A minibinder against a FabA-like domain protein

A methionine in a surface loop marked this site on a FabA-like domain protein from Bdellovibrionota, offering a greasy side chain among basic neighbors. The binder was a helical miniprotein of 85 residues. All structures and binding effects described here were computed, and none was measured.

Target sequence: MSMDIIYSRIPQRPPFLFVDKIIEQEGNKIITGLTLTGDEDFFKGHFPGNPVMPGVLIQEALFQSGALLMGSEAGGGLGVVTKVSSARFKSMIRPKDEMVMEVELIEKLANAYMFLGKTKVLGKTVAQVEFTCAKIEG

Starting binder sequence: MTAEEMIEELQARVEELGEKVRETGSEAAEEVYDAVDNFVEAVLEDPEPPTSYEDIKFVYEEGEKAYEKAMNTGEADENFISLFS

Structure prediction before any mutation:
């Protein structure tokens, strides 16, 4: 059900899709989710015997959540990340974790969208990323 | 060892690594140092960090391996660094 909405708003598809649900969207904020099974290919080499989610993929889940928020605008359109101004990581994300991404649009200037993203596991903020997307045609 | 004691040890190690990195000029070692420092700063800035002893131990042990690889080969361990970038 929410996968149809996700597919309609962003172009990414498995295996490079890091959102499996939209929990809530109101105003300039979206809350999304991703349940990690532990069978994901990125765990196999990162690290053998001690699987943890790569920080670049933690960030990608936040980027895709920001894109879901942008994709709900009239006219639609694609976004690309042009800048990450801050990325903070406070805990490892592991197999079977349930990730909750909270992404808020802080400012919009022309085609530039500035976001604050937080990833939560068990209600605690394990990562925080400030990033900017540019909306493009086509 | 407590998580707090382990993070203090990791912080002291980061300071030592920073001095060594600046002396050598190794870009790969600098990337490892920056990644560990980013983690330590993020944890210390949070009054109630979600960080477990296992998280800190992981960063300490894998950071040491990544530093040794950088010094021995000149290559930044992208798998380790990707945790933080």
């Amino acid at each position: 059900m929410s996968m149809d909405i996700i597919y309609s708003r962003i172009p990414q598809r498995p295996p490079f899709l890091f959102v499996d649900k939209i929990i809530e969207q109101e105003g300039n904020k979206i809350i999304t989710g991703l349940t990690l099974t532990g069978d994901e290919d990125f765990f196999k080499g990162h690290f053998p015997g001690n699987p943890v989610m790569p920080g670049v993929l933690i960030q990608e889940a936040l980027f895709q959540s920001g894109a879901l928020l942008m994709g709900s605008e009239a006219g639609g359109g694609l976004g690309v990340v042009t800048k990450v101004s801050s990325a903070r990581f406070k805990s490892m994300i592991r197999p079977k974790d349930e990730m909750v991404m909270e992404v808020e649009l802080i400012e919009k200037l022309a085609n530039a969208y500035m976001f604050l993203g937080k990833t939560k596991v068990l209600g605690k903020t394990v990562a925080q990323v400030e990033f900017t997307c540019a909306k493009i045609e086509g | 060892m407590t998580a707090e004691e382990m993070i203090e040890e990791l912080q002291a190690r980061v300071e030592e690594l920073g001095e060594k990195v600046r002396e050598t000029g190794s870009e790969a070692a600098e990337e490892v140092y920056d990644a560990v420092d980013n983690f330590v700063e993020a944890v210390l800035e949070d009054p109630e960090p979600p960080t477990s002893y296992e998280d800190i131990k992981f960063v300490y042990e894998e950071g040491e391996k990544a530093y040794e690889k950088a010094m021995n080969t000149g290559e930044a361990d992208e798998n380790f660094i990707s945790l933080f970038s």

That methionine, target M92, lay against binder F39, D55, F58, L83 and F84. Binder helix 2 and the following loop ran along target A87 to K90, while helix 4 met target H46 and F47. Each candidate carried mutations in the binder and was compared with the reference, the best design up to that point.

The first candidate was E41A/D55N/E62D/F84M. E41 and E62 had grazed target R88 and F47, D55 had hydrogen-bonded to target S91 and M92 and paired with R94, and F84 had rested on target F89 and M92. The predicted effect was strongly negative. No reliable binding mode emerged, perhaps because a salt bridge and an aromatic ring were lost together.

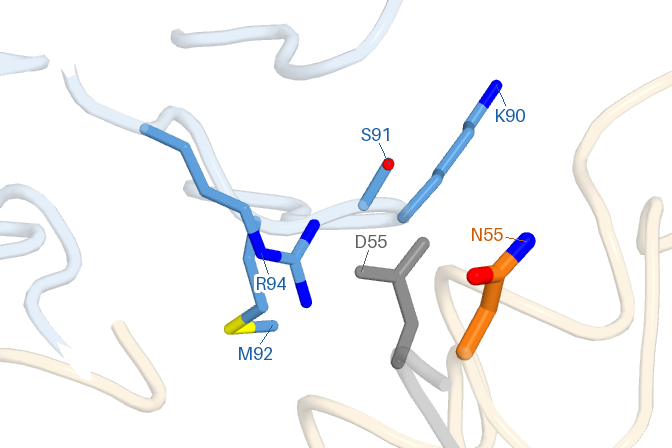
D55N overlaid on the reference pose near target S91, M92 and R94, with the old side chain gray, the new orange and target residues blue. The close-ups each come from a single predicted structure, whose polar contacts are dashed; only those that persist from model to model count as bonds in the text.

E41Q/Y67F altered the glutamate at the edge of target R88 and a helix 3 tyrosine with no lasting target contact. It was expected to reduce affinity. Neither new residue engaged the target, although binder N79 gained a hydrogen bond to the backbone of target G45. The contacts offered no clear explanation.

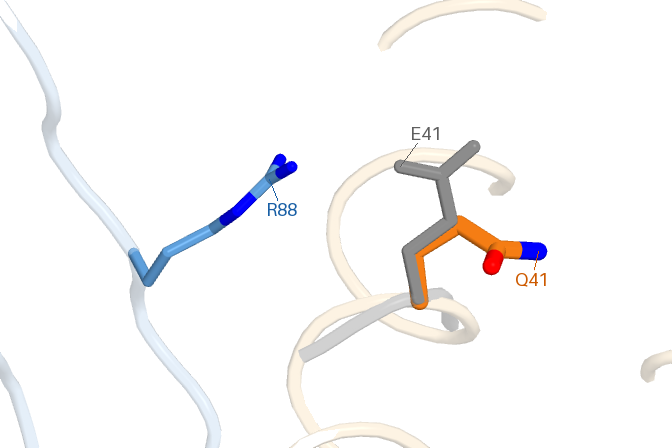
E41Q beside target R88.

E41Q/F84Q paired the same glutamine with replacement of the ring lying on target F89 and M92. It was predicted to be highly deleterious, and the binder could not be placed with confidence. A polar amide probably suited this hydrophobic patch poorly.

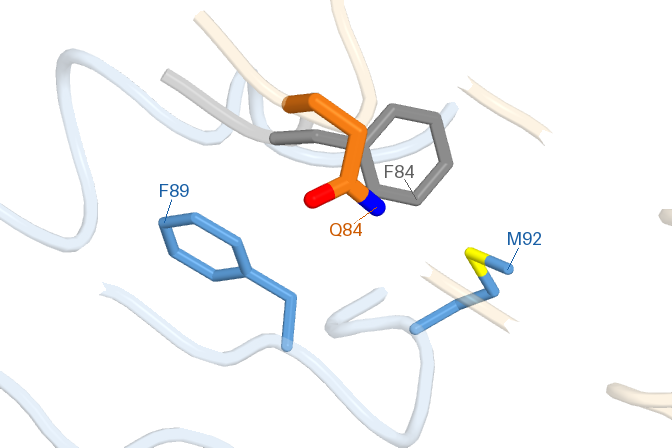
F84Q beside target F89 and M92.

In A42Y/V43I/Y67F/N79R, A42 had touched target R88, V43 had brushed target K90, Y67 had no steady partner, and N79 had met target H46 and F47. The combination was predicted to stabilize the complex and became the reference, with all four mutations carried forward. Y42 spread across target R88, F89, K90, A127 and Q128, while I43 and F67 added no contacts and R79 kept only target F47. A broad ring covering strand surface beyond alanine's reach was the likeliest benefit, though it was not tested alone.

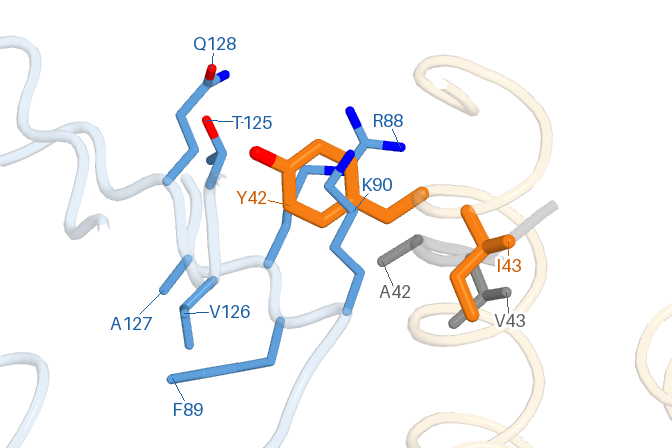
A42Y and V43I near target R88 to K90 and T125 to Q128.

Y42D/T51W replaced that tyrosine and a loop threonine hydrogen-bonded to the backbone of target K90. The candidate was expected to reduce affinity sharply. No dependable pose remained; aspartate presumably covered too little surface, and tryptophan could not reproduce the threonine's short hydroxyl bond.

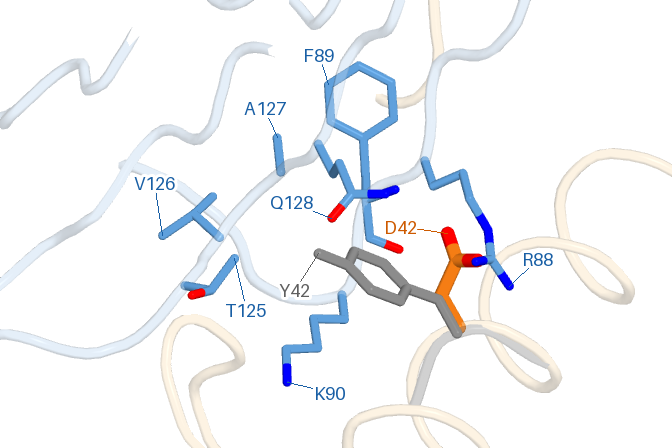
Y42D overlaid on the reference pose near target R88 to K90, A127 and Q128.

Y42A/S85I changed the ring spanning the target strands and the terminal serine, now only loosely against target G55, V56 and Q59. Its predicted effect was strongly negative. A42 still met target R88, F89 and K90 but fell short of A127 and Q128, and I85 made only glancing contact. The smaller footprint at position 42 was a plausible cause.

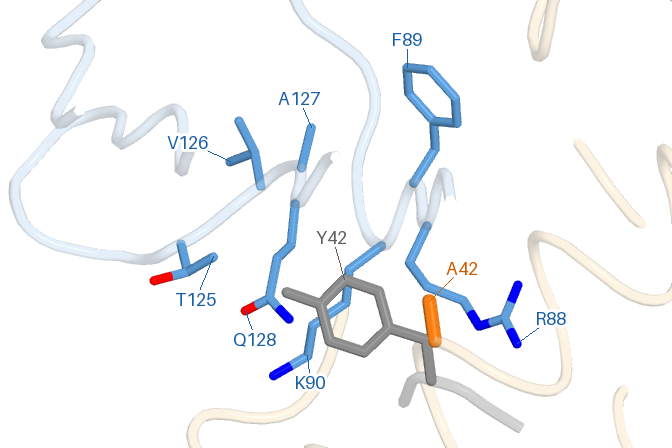
Y42A near target R88 to K90, A127 and Q128.

F39H/Y42A/P49D/T51V involved the same tyrosine, F39 on target K90, P49 on target K124, and T51 with its bond to the target backbone. Severe destabilization of the complex was predicted. Without a credible pose, blame could not be assigned, although both the ring at 42 and the hydroxyl at 51 were gone.

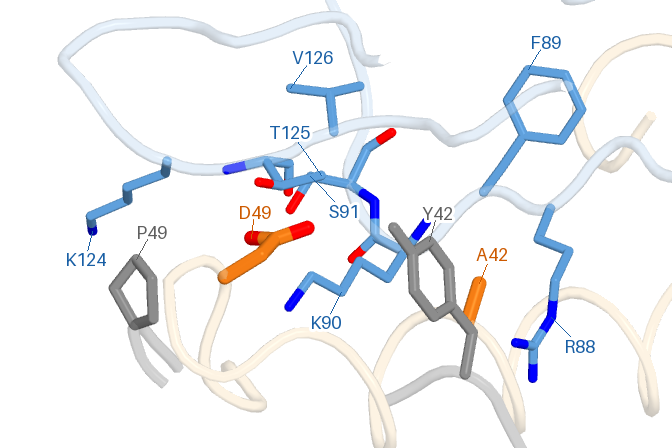
Y42A and P49D overlaid on the reference pose near target R88 to S91 and K124 to V126.

Y42N/E48W substituted the strand-covering tyrosine and a loop glutamate that skimmed target K90. This pair was predicted to be very deleterious and gave no trustworthy complex. A small amide was probably a poor substitute for the ring, though the bulky tryptophan may have contributed.

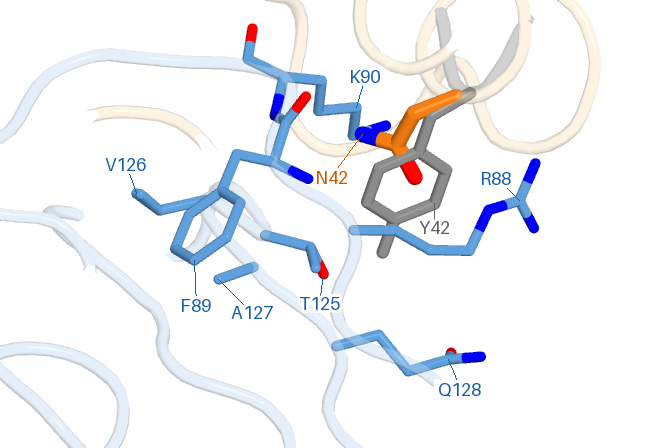
Y42N overlaid on the reference pose near target R88 to K90, A127 and Q128.

E41Q/S82T changed the glutamate bordering target R88 and a helix 4 serine hydrogen-bonded to target H46 and the G55 backbone. It was predicted to be roughly neutral, and the reference stood. T82 kept both bonds, as its hydroxyl and backbone would allow, while contacts shifted in the binder loop facing target K90 and K124.

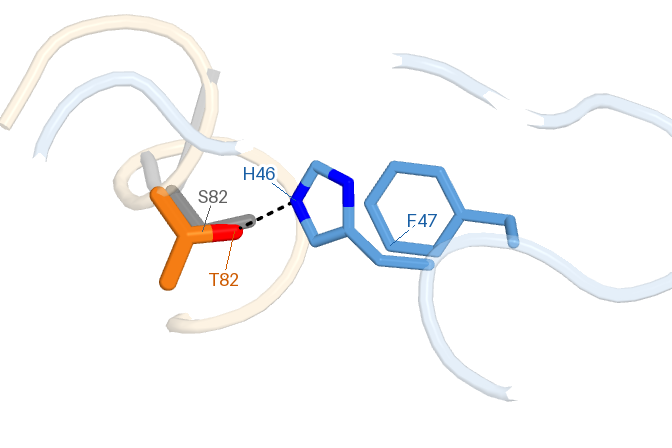
S82T beside target H46 and F47.

Y42A/R79E exchanged the tyrosine on the target strands and the arginine lying on target F47. A large loss of affinity was expected. E79 retained that contact and added a backbone bond to target H46, and binder E41 paired with target R88. These gains apparently could not offset A42 again losing target A127 and Q128, although the charge reversal might also have mattered.

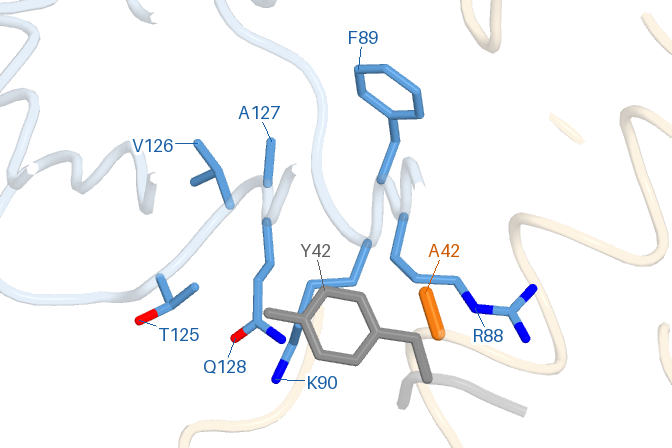
Y42A near target R88 to K90, A127 and Q128.

In E45V/D46G/S82D/F84I, E45 and D46 had formed salt bridges with target R88 and K90, S82 had bonded to target H46, and F84 had covered target F89 and M92. The predicted effect was severely negative, and the binder's position became uncertain. Removing both charge pairs, a hydroxyl and a ring left several plausible causes.

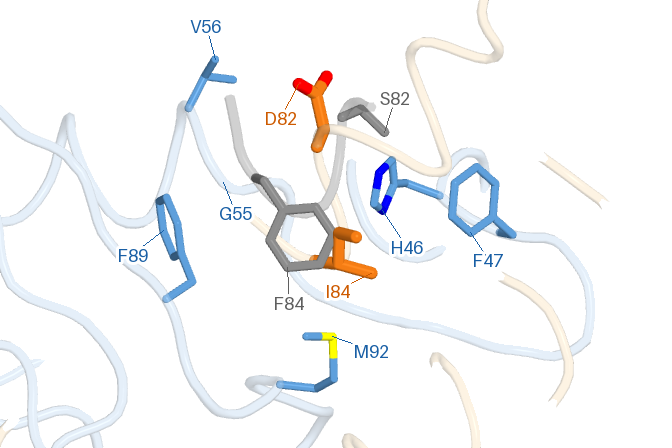
S82D and F84I overlaid on the reference pose near target H46, G55, F89 and M92.

Y42W/I43Y enlarged the ring on the target strands and its neighbor at the fringe of target K90. It was predicted to destabilize the complex greatly. No convincing arrangement was found, possibly because two larger aromatics crowded the helix away from the target.

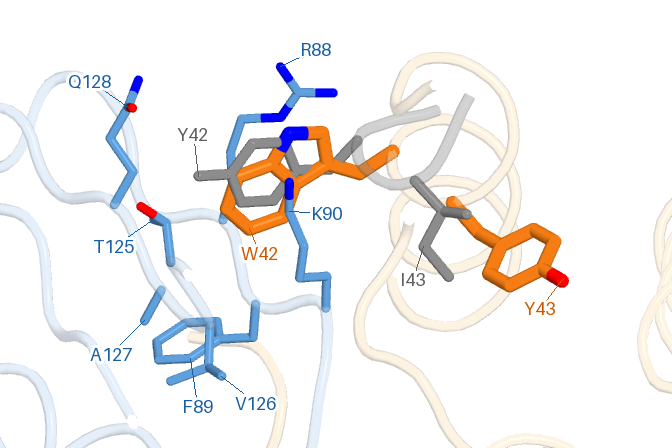
Y42W and I43Y near target R88 to K90 and T125 to Q128.

E45D/P49D shortened the partner of target R88 and replaced the proline resting on target K124. It was expected to enhance affinity and became the reference, retaining both mutations. D45 preserved the salt bridge. D49 stayed against target K124, hydrogen-bonded to the side chain and backbone of T125, and bonded through its own backbone to K90; binder Y42 also reached target T125. This polar network probably helped, although P49D had not rescued the earlier candidate lacking Y42 and T51.

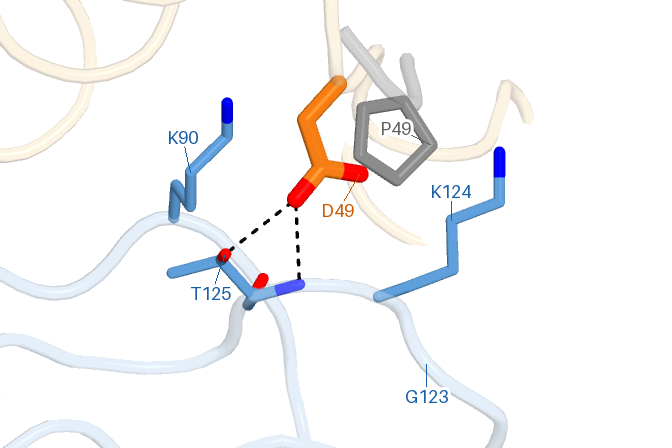
P49D near target K90, G123, K124 and T125.

E41L/Y42F/D46E/D55E changed the glutamate near target R88, the tyrosine now extending to target T125, and the aspartates paired with target K90 and R94. The set was predicted to be strongly deleterious. L41 remained peripheral and F42 kept the ring's contacts except target T125, but neither new glutamate formed a salt bridge, and binder N38 lost its bonds to the target backbone. The longer acids may have kept the charge while spoiling the geometry.

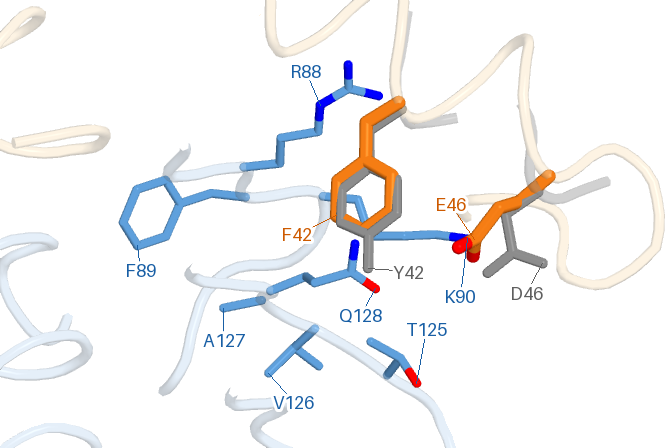
Y42F and D46E near target R88 to K90 and T125 to Q128.

V36I/E41M altered two helix 2 residues, one without steady target contact and one just reaching target R88. It was expected to reduce affinity greatly, and no reliable pose survived. The original contacts did not account for this.

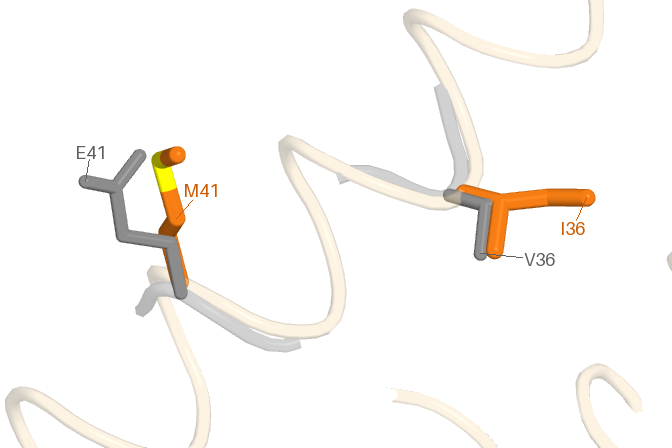
V36I and E41M overlaid on the reference pose, with no target residue close enough to draw.

K20E/E61D changed residues in helices 1 and 3, neither in steady contact with the target. The predicted effect was positive, and this candidate became the reference. The new residues also lacked stable contacts, so the reason was unclear; extra negative charge might have complemented the basic site from a distance.

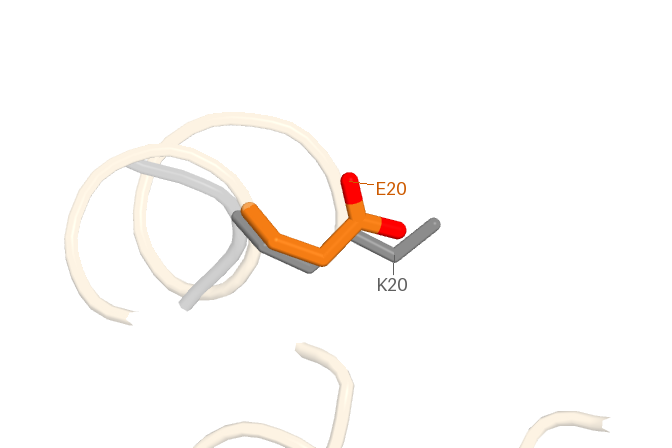
K20E, with no target residue close enough to draw.

That candidate was the best overall. It carried K20E/A42Y/V43I/E45D/P49D/E61D/Y67F/N79R and was predicted, with a confidently modelled interface, to bind far better than the starting design.

Final binder sequence: MTAEEMIEELQARVEELGEEVRETGSEAAEEVYDAVDNFVEYILDDPEDPTSYEDIKFVYDEGEKAFEKAMNTGEADERFISLFS

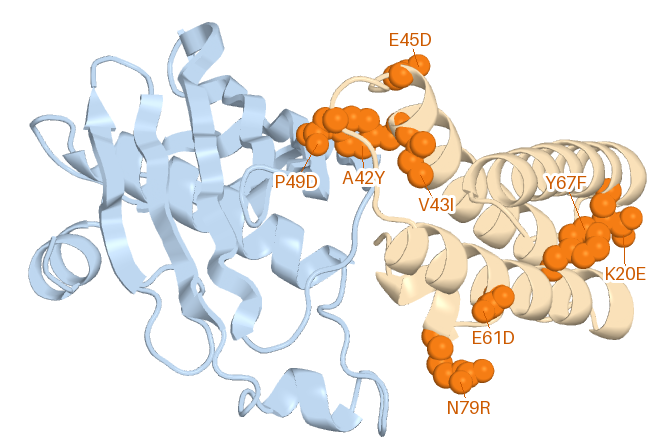
The final complex, with the target pale blue, the binder pale orange and side chains differing from the start as orange spheres.

The predictions favored hydrophobic packing around target M92, supplied by binder F58, V59, L83 and F84, and a tyrosine at binder position 42 across the target strands. They favored aspartates at binder positions 45, 46 and 55 for target R88, K90 and R94, and at 49 for target T125. Binder N38 and T51 supplied hydrogen bonds to the target backbone, and position 82 accepted serine or threonine against target H46. Although mutations were always combined, the predictions argued against small side chains at 42, added bulk at 42 and 43 together, replacing F84 or T51, and lengthening or neutralizing the aspartates at 46 and 55.